The target was an IPExxxVDY family protein from Elizabethkingia, with this sequence: MEIFSIITNEQDILTKFDEFIYIYPKIKFSSKDEDTAYFTNFNDGRNEIYYHFKVENLEEIRFNYSESDITFLEKEFGSDFYIIDLQYRNEDIVKELLYDFNTYLSTNYHNYSDKKIIYNHPIKGFVKKL

Its site spanned several strands, the adjoining loops and a helical stretch. The starting binder was a 120-residue nanobody (VHH): EVQLVESGGGVVQPGRSLRLSCAASGFRFSIHVMHWVRQAPGKGLEWIGWIDWDDNTNYNPSLKSLVTISRDDSTNTLYLQMNSLRAEDTAIYYCARPSGFYPRGRLKYWGKGTLVTVSS

Backbone model:
Amino acid sequence: MEIFSIITNEQDILTKFDEFIYIYPKIKFSSKDEDTAYFTNFNDGRNEIYYHFKVENLEEIRFNYSESDITFLEKEFGSDFYIIDLQYRNEDIVKELLYDFNTYLSTNYHNYSDKKIIYNHPIKGFVKKL
Amino acid sequence: EVQLVESGGGVVQPGRSLRLSCAASGFRFSIHVMHWVRQAPGKGLEWIGWIDWDDNTNYNPSLKSLVTISRDDSTNTLYLQMNSLRAEDTAIYYCARPSGFYPRGRLKYWGKGTLVTVSS
Repeated sequence: MEIFSIITNEQDILTKFDEFIYIYPKIKFSSKDEDTAYFTNFNDGRNEIYYHFKVENLEEIRFNYSESDITFLEKEFGSDFYIIDLQYRNEDIVKELLYDFNTYLSTNYHNYSDKKIIYNHPIKGFVKKL
Repeated sequence: EVQLVESGGGVVQPGRSLRLSCAASGFRFSIHVMHWVRQAPGKGLEWIGWIDWDDNTNYNPSLKSLVTISRDDSTNTLYLQMNSLRAEDTAIYYCARPSGFYPRGRLKYWGKGTLVTVSS
């Protein structure tokens, strides 16, 4: 299983992602517990996507990142930000979901522009574009 | 509700082994990293190690030769095996879970702990 993260200091991005993932037609909500929502791939019903979000402080997560990554995140966001974590087996579904989320934002978020999103890709690390 | 309940503590003679258990409920245990942490009397928290969903482990270097962390996803149970116990291993032992999926970060959920006393 892999983890893909969306990192932003914009609460509106977090809110929009939460709206989007529950209505996204290529996955189906299955259940949730206290802090994690479980989805299945609509087409095969077997591939699960686990969704969690949190507010994080950079100092509390420092050891998860290299010093260069810490410098980058501090420059981009400062000390506090939102993390959306997706845990999954099927990379192609997550890539498609993230592409469609960007379209959702541009279509359904009035005055959306210049919002900072950083992706933490399991292989590529921090990237500004998918 | 996330719950973590440690068990298996007690009084044990030096040089003996002990296995602690942590029963998890209220979340899908099999997808989360789990930690063990201890606190000796009058001292700060000491991190022991973590285990992920693929049974990869990472240990505090000072404890690596003395401990083994394992998990049983079919029973939602985390284990800590401790060998060659010494008086300095006397502590309250906690299991904990991070706030997200990464192995490191703030430990959000904690058990109440189980006391291990190593008495000569």

Residues are numbered sequentially along each chain, not by an antibody scheme. All structures and outcomes were computed, and none was confirmed by experiment.

Initially, the binder's Phe101 lay across the target's strands, against Ile3, Thr36, Tyr50, His52, Asp85 and Gln87. Other CDR3 residues reached the target's acidic loop at Asp35 and its helix at Glu60, Phe63 and Asn64, while CDR1 and CDR2 met its N-terminus. Each trial edited the best design so far, called the baseline.

In trial 1, the Gly105Trp variant was predicted to perform on par with the baseline. The CDR3 glycine had only grazed the target's helix, whereas tryptophan rested against Lys54, Ile61, Asn64, Tyr65 and Ile83. The binder's Tyr102 lost its hydrogen bond to target Asn120, which may have offset the added packing. The edit was not kept.

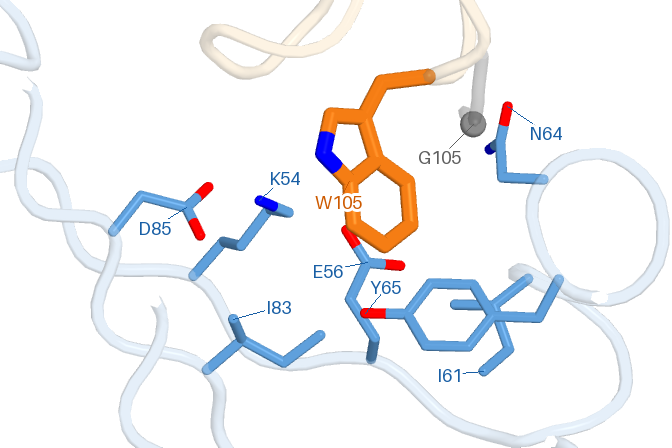
Gly105Trp near target Lys54, Ile61, Asn64 and Tyr65, with the old side chain gray, the new one orange and target residues blue. In every panel, a dashed line is a polar contact in that particular model; the text counts only contacts that most of the models share.

By the model's reckoning, Tyr102Arg + Arg106Tyr made a stronger binder in trial 2, and it became the baseline. In CDR3, Arg102 preserved the tyrosine's contacts with target Ile3, Ser5 and Asn64, hydrogen-bonded to Tyr65 instead of Asn120, and added a salt bridge to Asp85. Tyr106 leaned on target Glu60 as arginine had. The new charge pair plausibly helped, though neither edit was tested alone.

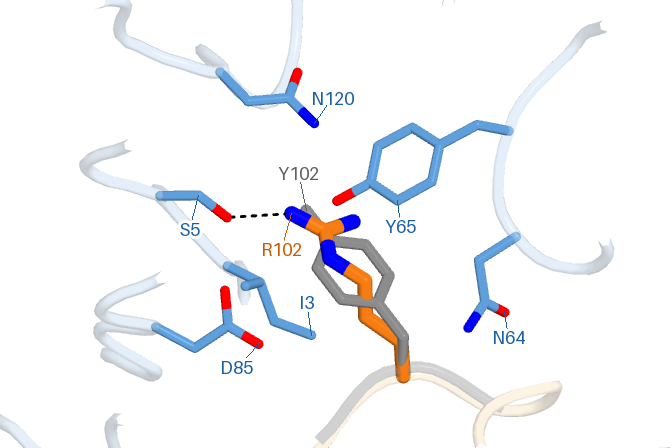
Tyr102Arg among target Ile3, Ser5, Asn64, Tyr65, Asp85 and Asn120.

In trial 3, Ile31Val + Arg102Gly + Gly105Ser, spanning CDR1 and CDR3, greatly weakened predicted binding and was discarded. Ile31 had touched target Met1, Tyr38 and Tyr50, Arg102 had paired with target Asp85, and Gly105 had skimmed target Asn64. The variant could not be placed reliably, so its contacts offered no explanation.

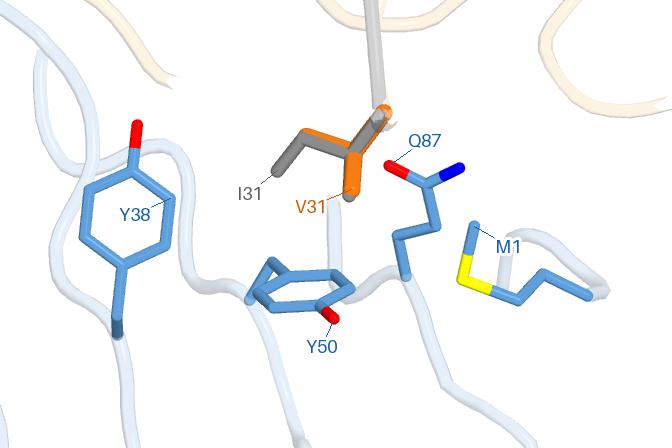
Ile31Val with target Met1, Tyr38, Tyr50 and Gln87.

The Phe101Gln + Arg102Trp variant of trial 4 performed worse than the baseline in the model and was dropped. Gln101 retained only target Ile3 and His52 from the ring's broad footprint. Trp102 met just Asn64 on the target, giving up Ile3 and the polar links to Ser5, Tyr65 and Asp85. Either loss could have mattered.

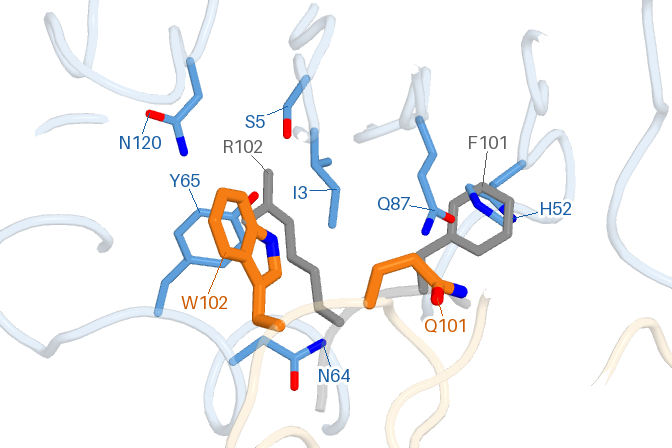
Phe101Gln + Arg102Trp near target Ile3, Ser5, His52, Asn64 and Tyr65.

Trial 5's Gly100Leu was computed to be a weaker binder, so glycine stayed. This CDR3 position went from brushing target His52 to pressing against Asp85. A hydrophobic side chain may have been unwelcome beside that carboxylate, or the loop may have needed glycine's flexibility.

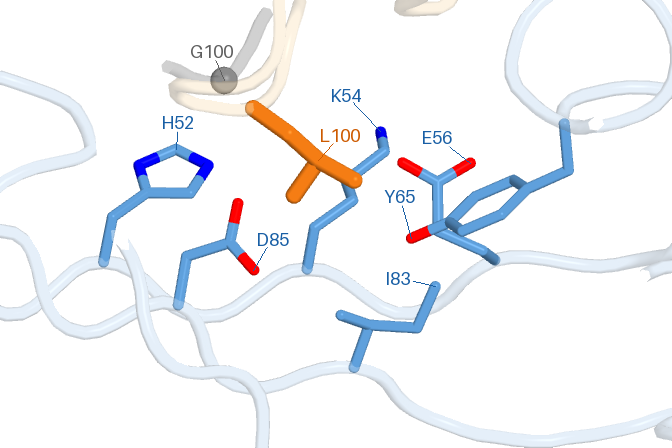
Gly100Leu beside target His52, Lys54, Glu56 and Asp85.

In trial 6, the CDR3 edit Phe101Asn weakened modelled binding and was rejected. Asparagine hydrogen-bonded to target Gln87 but packed only against His52. The binder's Ser99 also lost its backbone hydrogen bond to target His52, and Arg102 its contact with target Ile3. A small amide apparently could not replace the ring's broad surface.

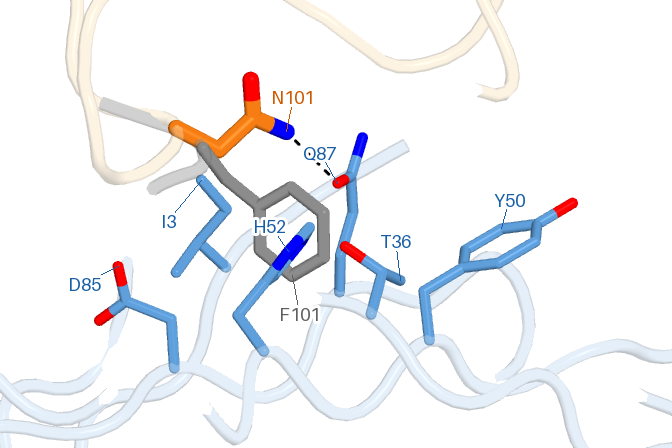
Phe101Asn amid target Ile3, Thr36, Tyr50, His52, Asp85 and Gln87.

Against the target, trial 7's Arg28Tyr + Ser30Met + Arg97Tyr was predicted to fare worse, leaving the baseline unchanged. In CDR1, Tyr28 still touched target Tyr38 and added Tyr50 and Asn47, while position 30 remained peripheral. In CDR3, Tyr97 found no lasting partner to replace arginine's salt bridge with target Asp35. That loss was a plausible cause, though not an isolated one.

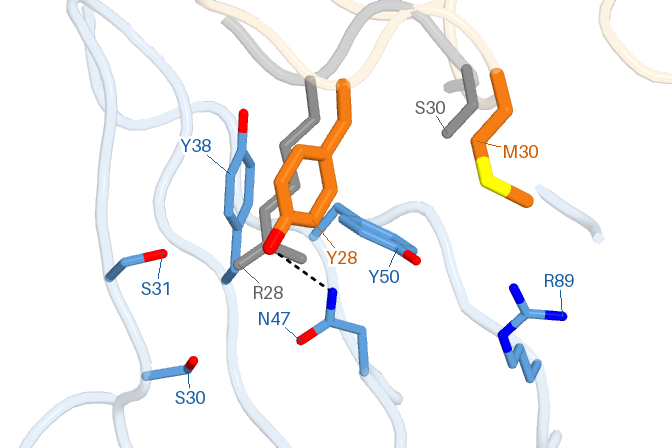
Arg28Tyr + Ser30Met near target Tyr38, Asn47, Tyr50 and Arg89.

The model rated Asp55Gly a far stronger binder in trial 8, making it the baseline. Neither residue at this CDR2 position held a steady contact with the target. Elsewhere, hydrogen bonds appeared from the binder's Gly105 backbone, Tyr106 backbone and Tyr109 to target Asn64, Glu60 and Glu34, respectively. Glycine may have eased a turn, or removing a negative charge may have suited this acidic target, but local contacts did not explain the gain.

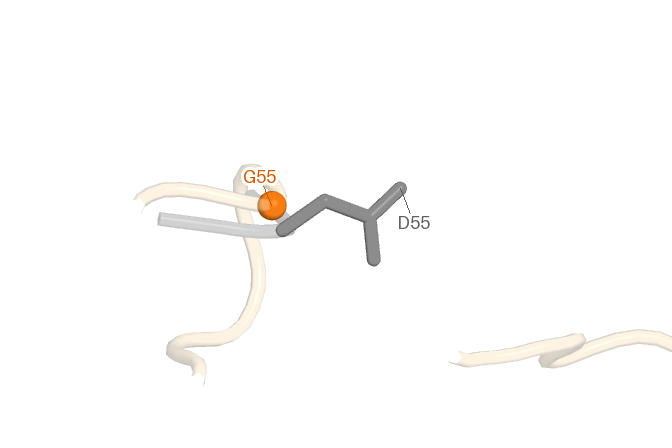
Asp55Gly, with no target residue near enough to be drawn.

In trial 9, His32Arg + Gly105Ser + Tyr106Arg strengthened predicted binding, and all were carried forward. In CDR1, histidine had scarcely reached target Thr36, whereas Arg32 hydrogen-bonded to it and formed a salt bridge with Asp35, which the binder's Tyr109 released. Ser105 hydrogen-bonded to target Asn64, previously held by glycine's backbone, and the restored Arg106 added a salt bridge to target Glu60. Better charge matching probably contributed, though the edits shared the credit.

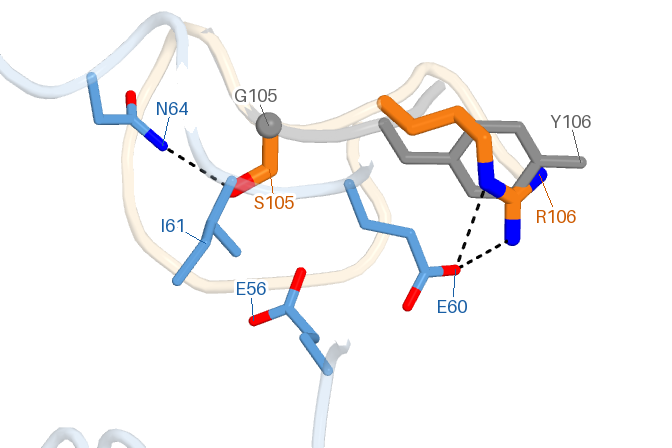
Gly105Ser + Tyr106Arg alongside target Glu56, Glu60, Ile61 and Asn64.

The Ile31Gln + Arg106Asn variant of trial 10 performed far worse in the model and was set aside. Gln31 kept target Tyr50 but lost Met1 and the backbone hydrogen bond to Gln87. The short, neutral Asn106 let go of target Glu60 entirely and only brushed Phe63. Lost hydrophobic packing and lost charge pairing may both have counted.

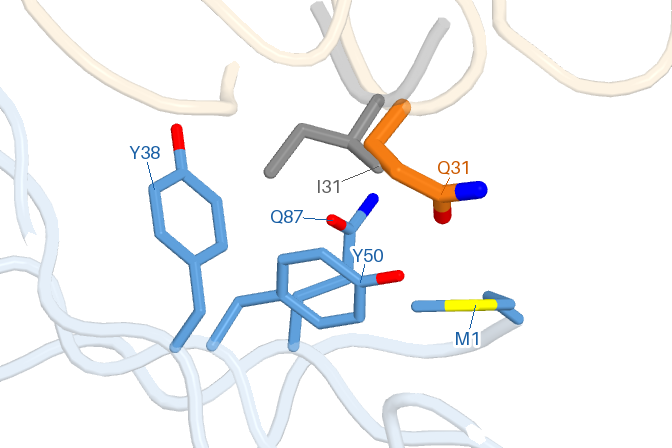
Ile31Gln with target Met1, Tyr38, Tyr50 and Gln87.

Phe101Gln alone, in trial 11, was computed to be a far weaker binder and was not kept. Glutamine hydrogen-bonded to target His52 and Gln87 but no longer packed against Thr36, Tyr50, Tyr51, Asp85 or Gln87. The binder's Val2, Ser99 and Arg102 lost contacts too. As with asparagine, polar bonds seemed a poor exchange for aromatic packing.

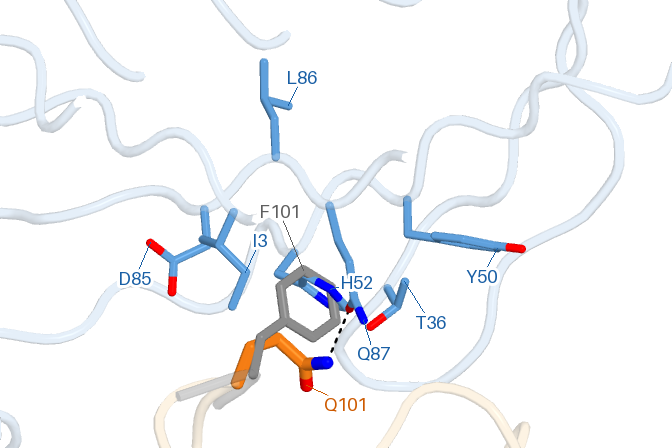
Phe101Gln amid target Ile3, Thr36, Tyr50, His52, Asp85 and Gln87.

In trial 12, Arg28Leu + Phe101Val + Arg104Gln weakened predicted binding, and the baseline stood. Leu28 lay against target Tyr38 and Tyr50 without arginine's salt bridge to Glu48, while Gln104 maintained contact with target Phe63 and Asn64. Val101 reached only Ile3, His52 and Asp85 on the target, suggesting that size mattered as well as hydrophobicity, although the accompanying edits left this uncertain.

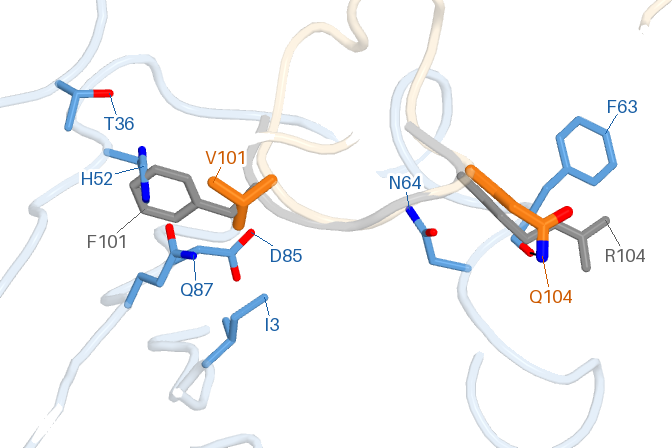
Phe101Val + Arg104Gln near target Ile3, His52, Phe63, Asn64 and Asp85.

Trial 13's Arg32Asn + Arg102Thr was predicted to perform far worse than the baseline and was discarded. Asn32 lost hold of target Asp35 and Thr36, and Thr102 kept only target Ile3. These shorter, neutral side chains each removed a salt bridge, a likely cost that could not be divided between them.

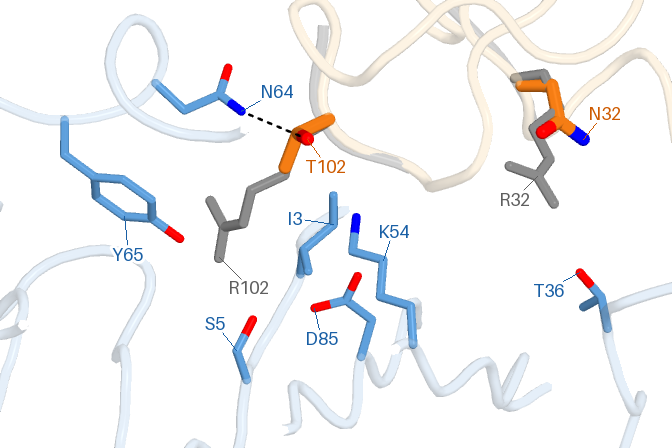
Arg32Asn + Arg102Thr with target Ile3, Ser5, Thr36, Tyr65 and Asp85.

By the model's reckoning, Ser105Ala was a far weaker binder in trial 14, so serine stayed. Without the hydroxyl, the hydrogen bond to target Asn64 gave way to glancing contacts, and the binder's Arg106 stopped packing against target Glu60. Serine may have held this part of CDR3 against the helix.

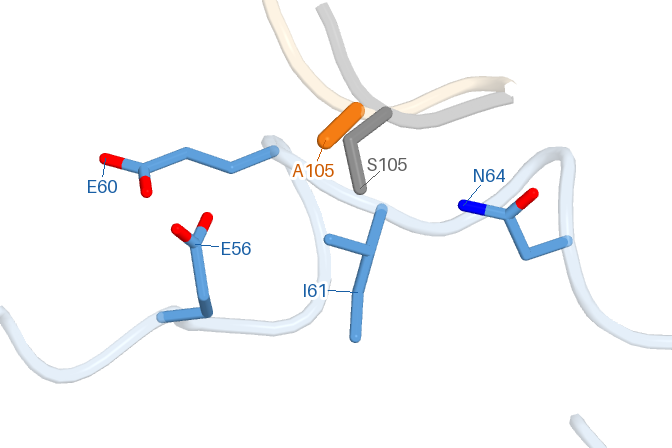
Ser105Ala alongside target Glu56, Glu60, Ile61 and Asn64.

In trial 15, Ile31Phe + Trp53Arg, in CDR1 and CDR2, sharply weakened modelled binding and was rejected. Ile31 had covered target Met1 and Tyr50, while Trp53 had rested on target Met1 and Ile3 and hydrogen-bonded to the Met1 backbone. Added bulk or charge may have disrupted this hydrophobic patch, but no dependable structure emerged to show it.

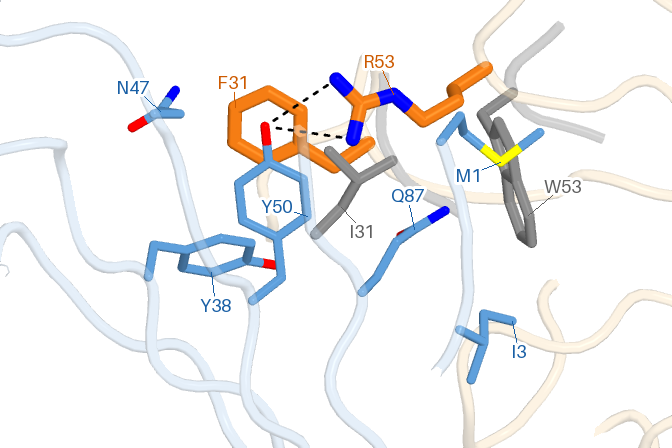
Ile31Phe + Trp53Arg near target Met1, Ile3, Tyr38 and Tyr50.

The Arg28Asn variant of trial 16 performed about as well as the baseline in the model and was not adopted. Asparagine still touched target Tyr38 but lost the backbone hydrogen bond to it and the salt bridge to Glu48, suggesting that those bonds contributed little.

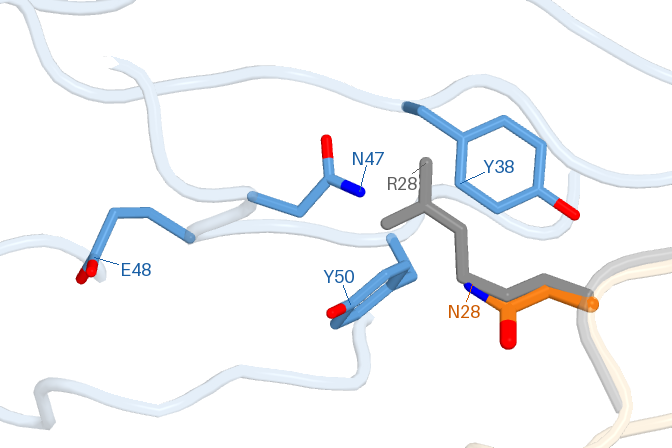
Arg28Asn beside target Tyr38, Asn47, Glu48 and Tyr50.

In trial 17, Arg104Tyr was computed to be about as good a binder as the baseline, which was retained. Tyrosine reproduced the CDR3 arginine's packing against target Phe63 and Asn64 and its backbone hydrogen bond to Asn64, so charge seemed unnecessary here.

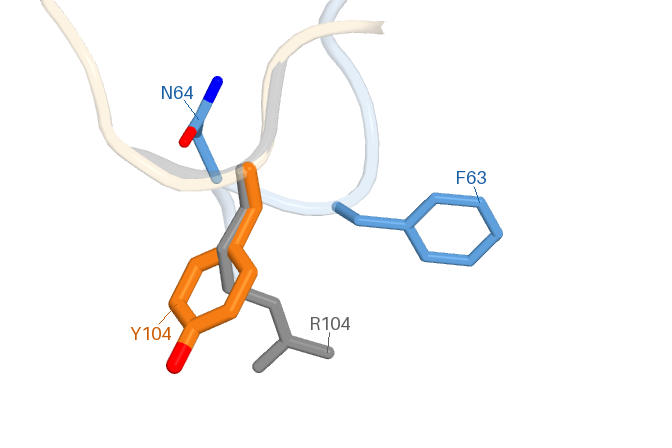
Arg104Tyr next to target Phe63 and Asn64.

The best design came from trial 9 and was predicted to bind far better than the start, with a confidently modelled interface. It carried His32Arg + Asp55Gly + Tyr102Arg + Gly105Ser, with position 106 back at arginine.

Its sequence was: EVQLVESGGGVVQPGRSLRLSCAASGFRFSIRVMHWVRQAPGKGLEWIGWIDWDGNTNYNPSLKSLVTISRDDSTNTLYLQMNSLRAEDTAIYYCARPSGFRPRSRLKYWGKGTLVTVSS

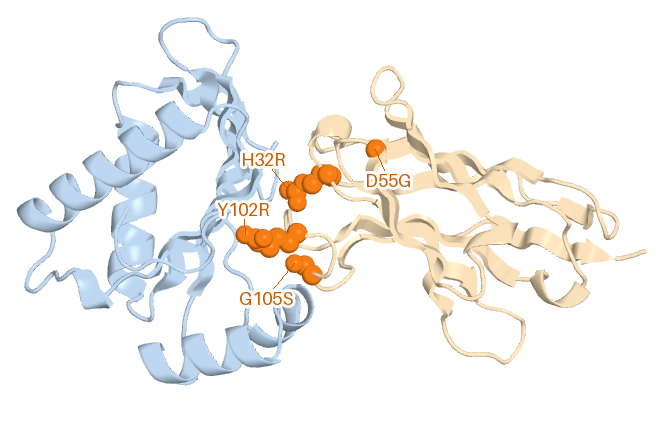
The final complex, with the target pale blue, the binder pale orange and side chains that differ from the start as orange spheres.

The predictions favored a binder with Phe101 spread over the target's strands and long, positive side chains facing particular acids: Arg102 at target Asp85, Arg32 and Arg97 at target Asp35, and Arg106 at target Glu60. Support for those arginines came from combined edits, as did support for hydrophobic Ile31 and Trp53 around target Met1. Single edits favored glycine over aspartate at binder position 55, glycine over leucine at 100, and serine over alanine at 105, where the hydroxyl met target Asn64. Binder positions 28 and 104 tolerated losing their charge, leaving room for variation. The predictions argued against polar or small replacements for Phe101, short neutral residues at 32, 102 and 106, and assuming that extra bulk would improve binding merely by touching more of the target.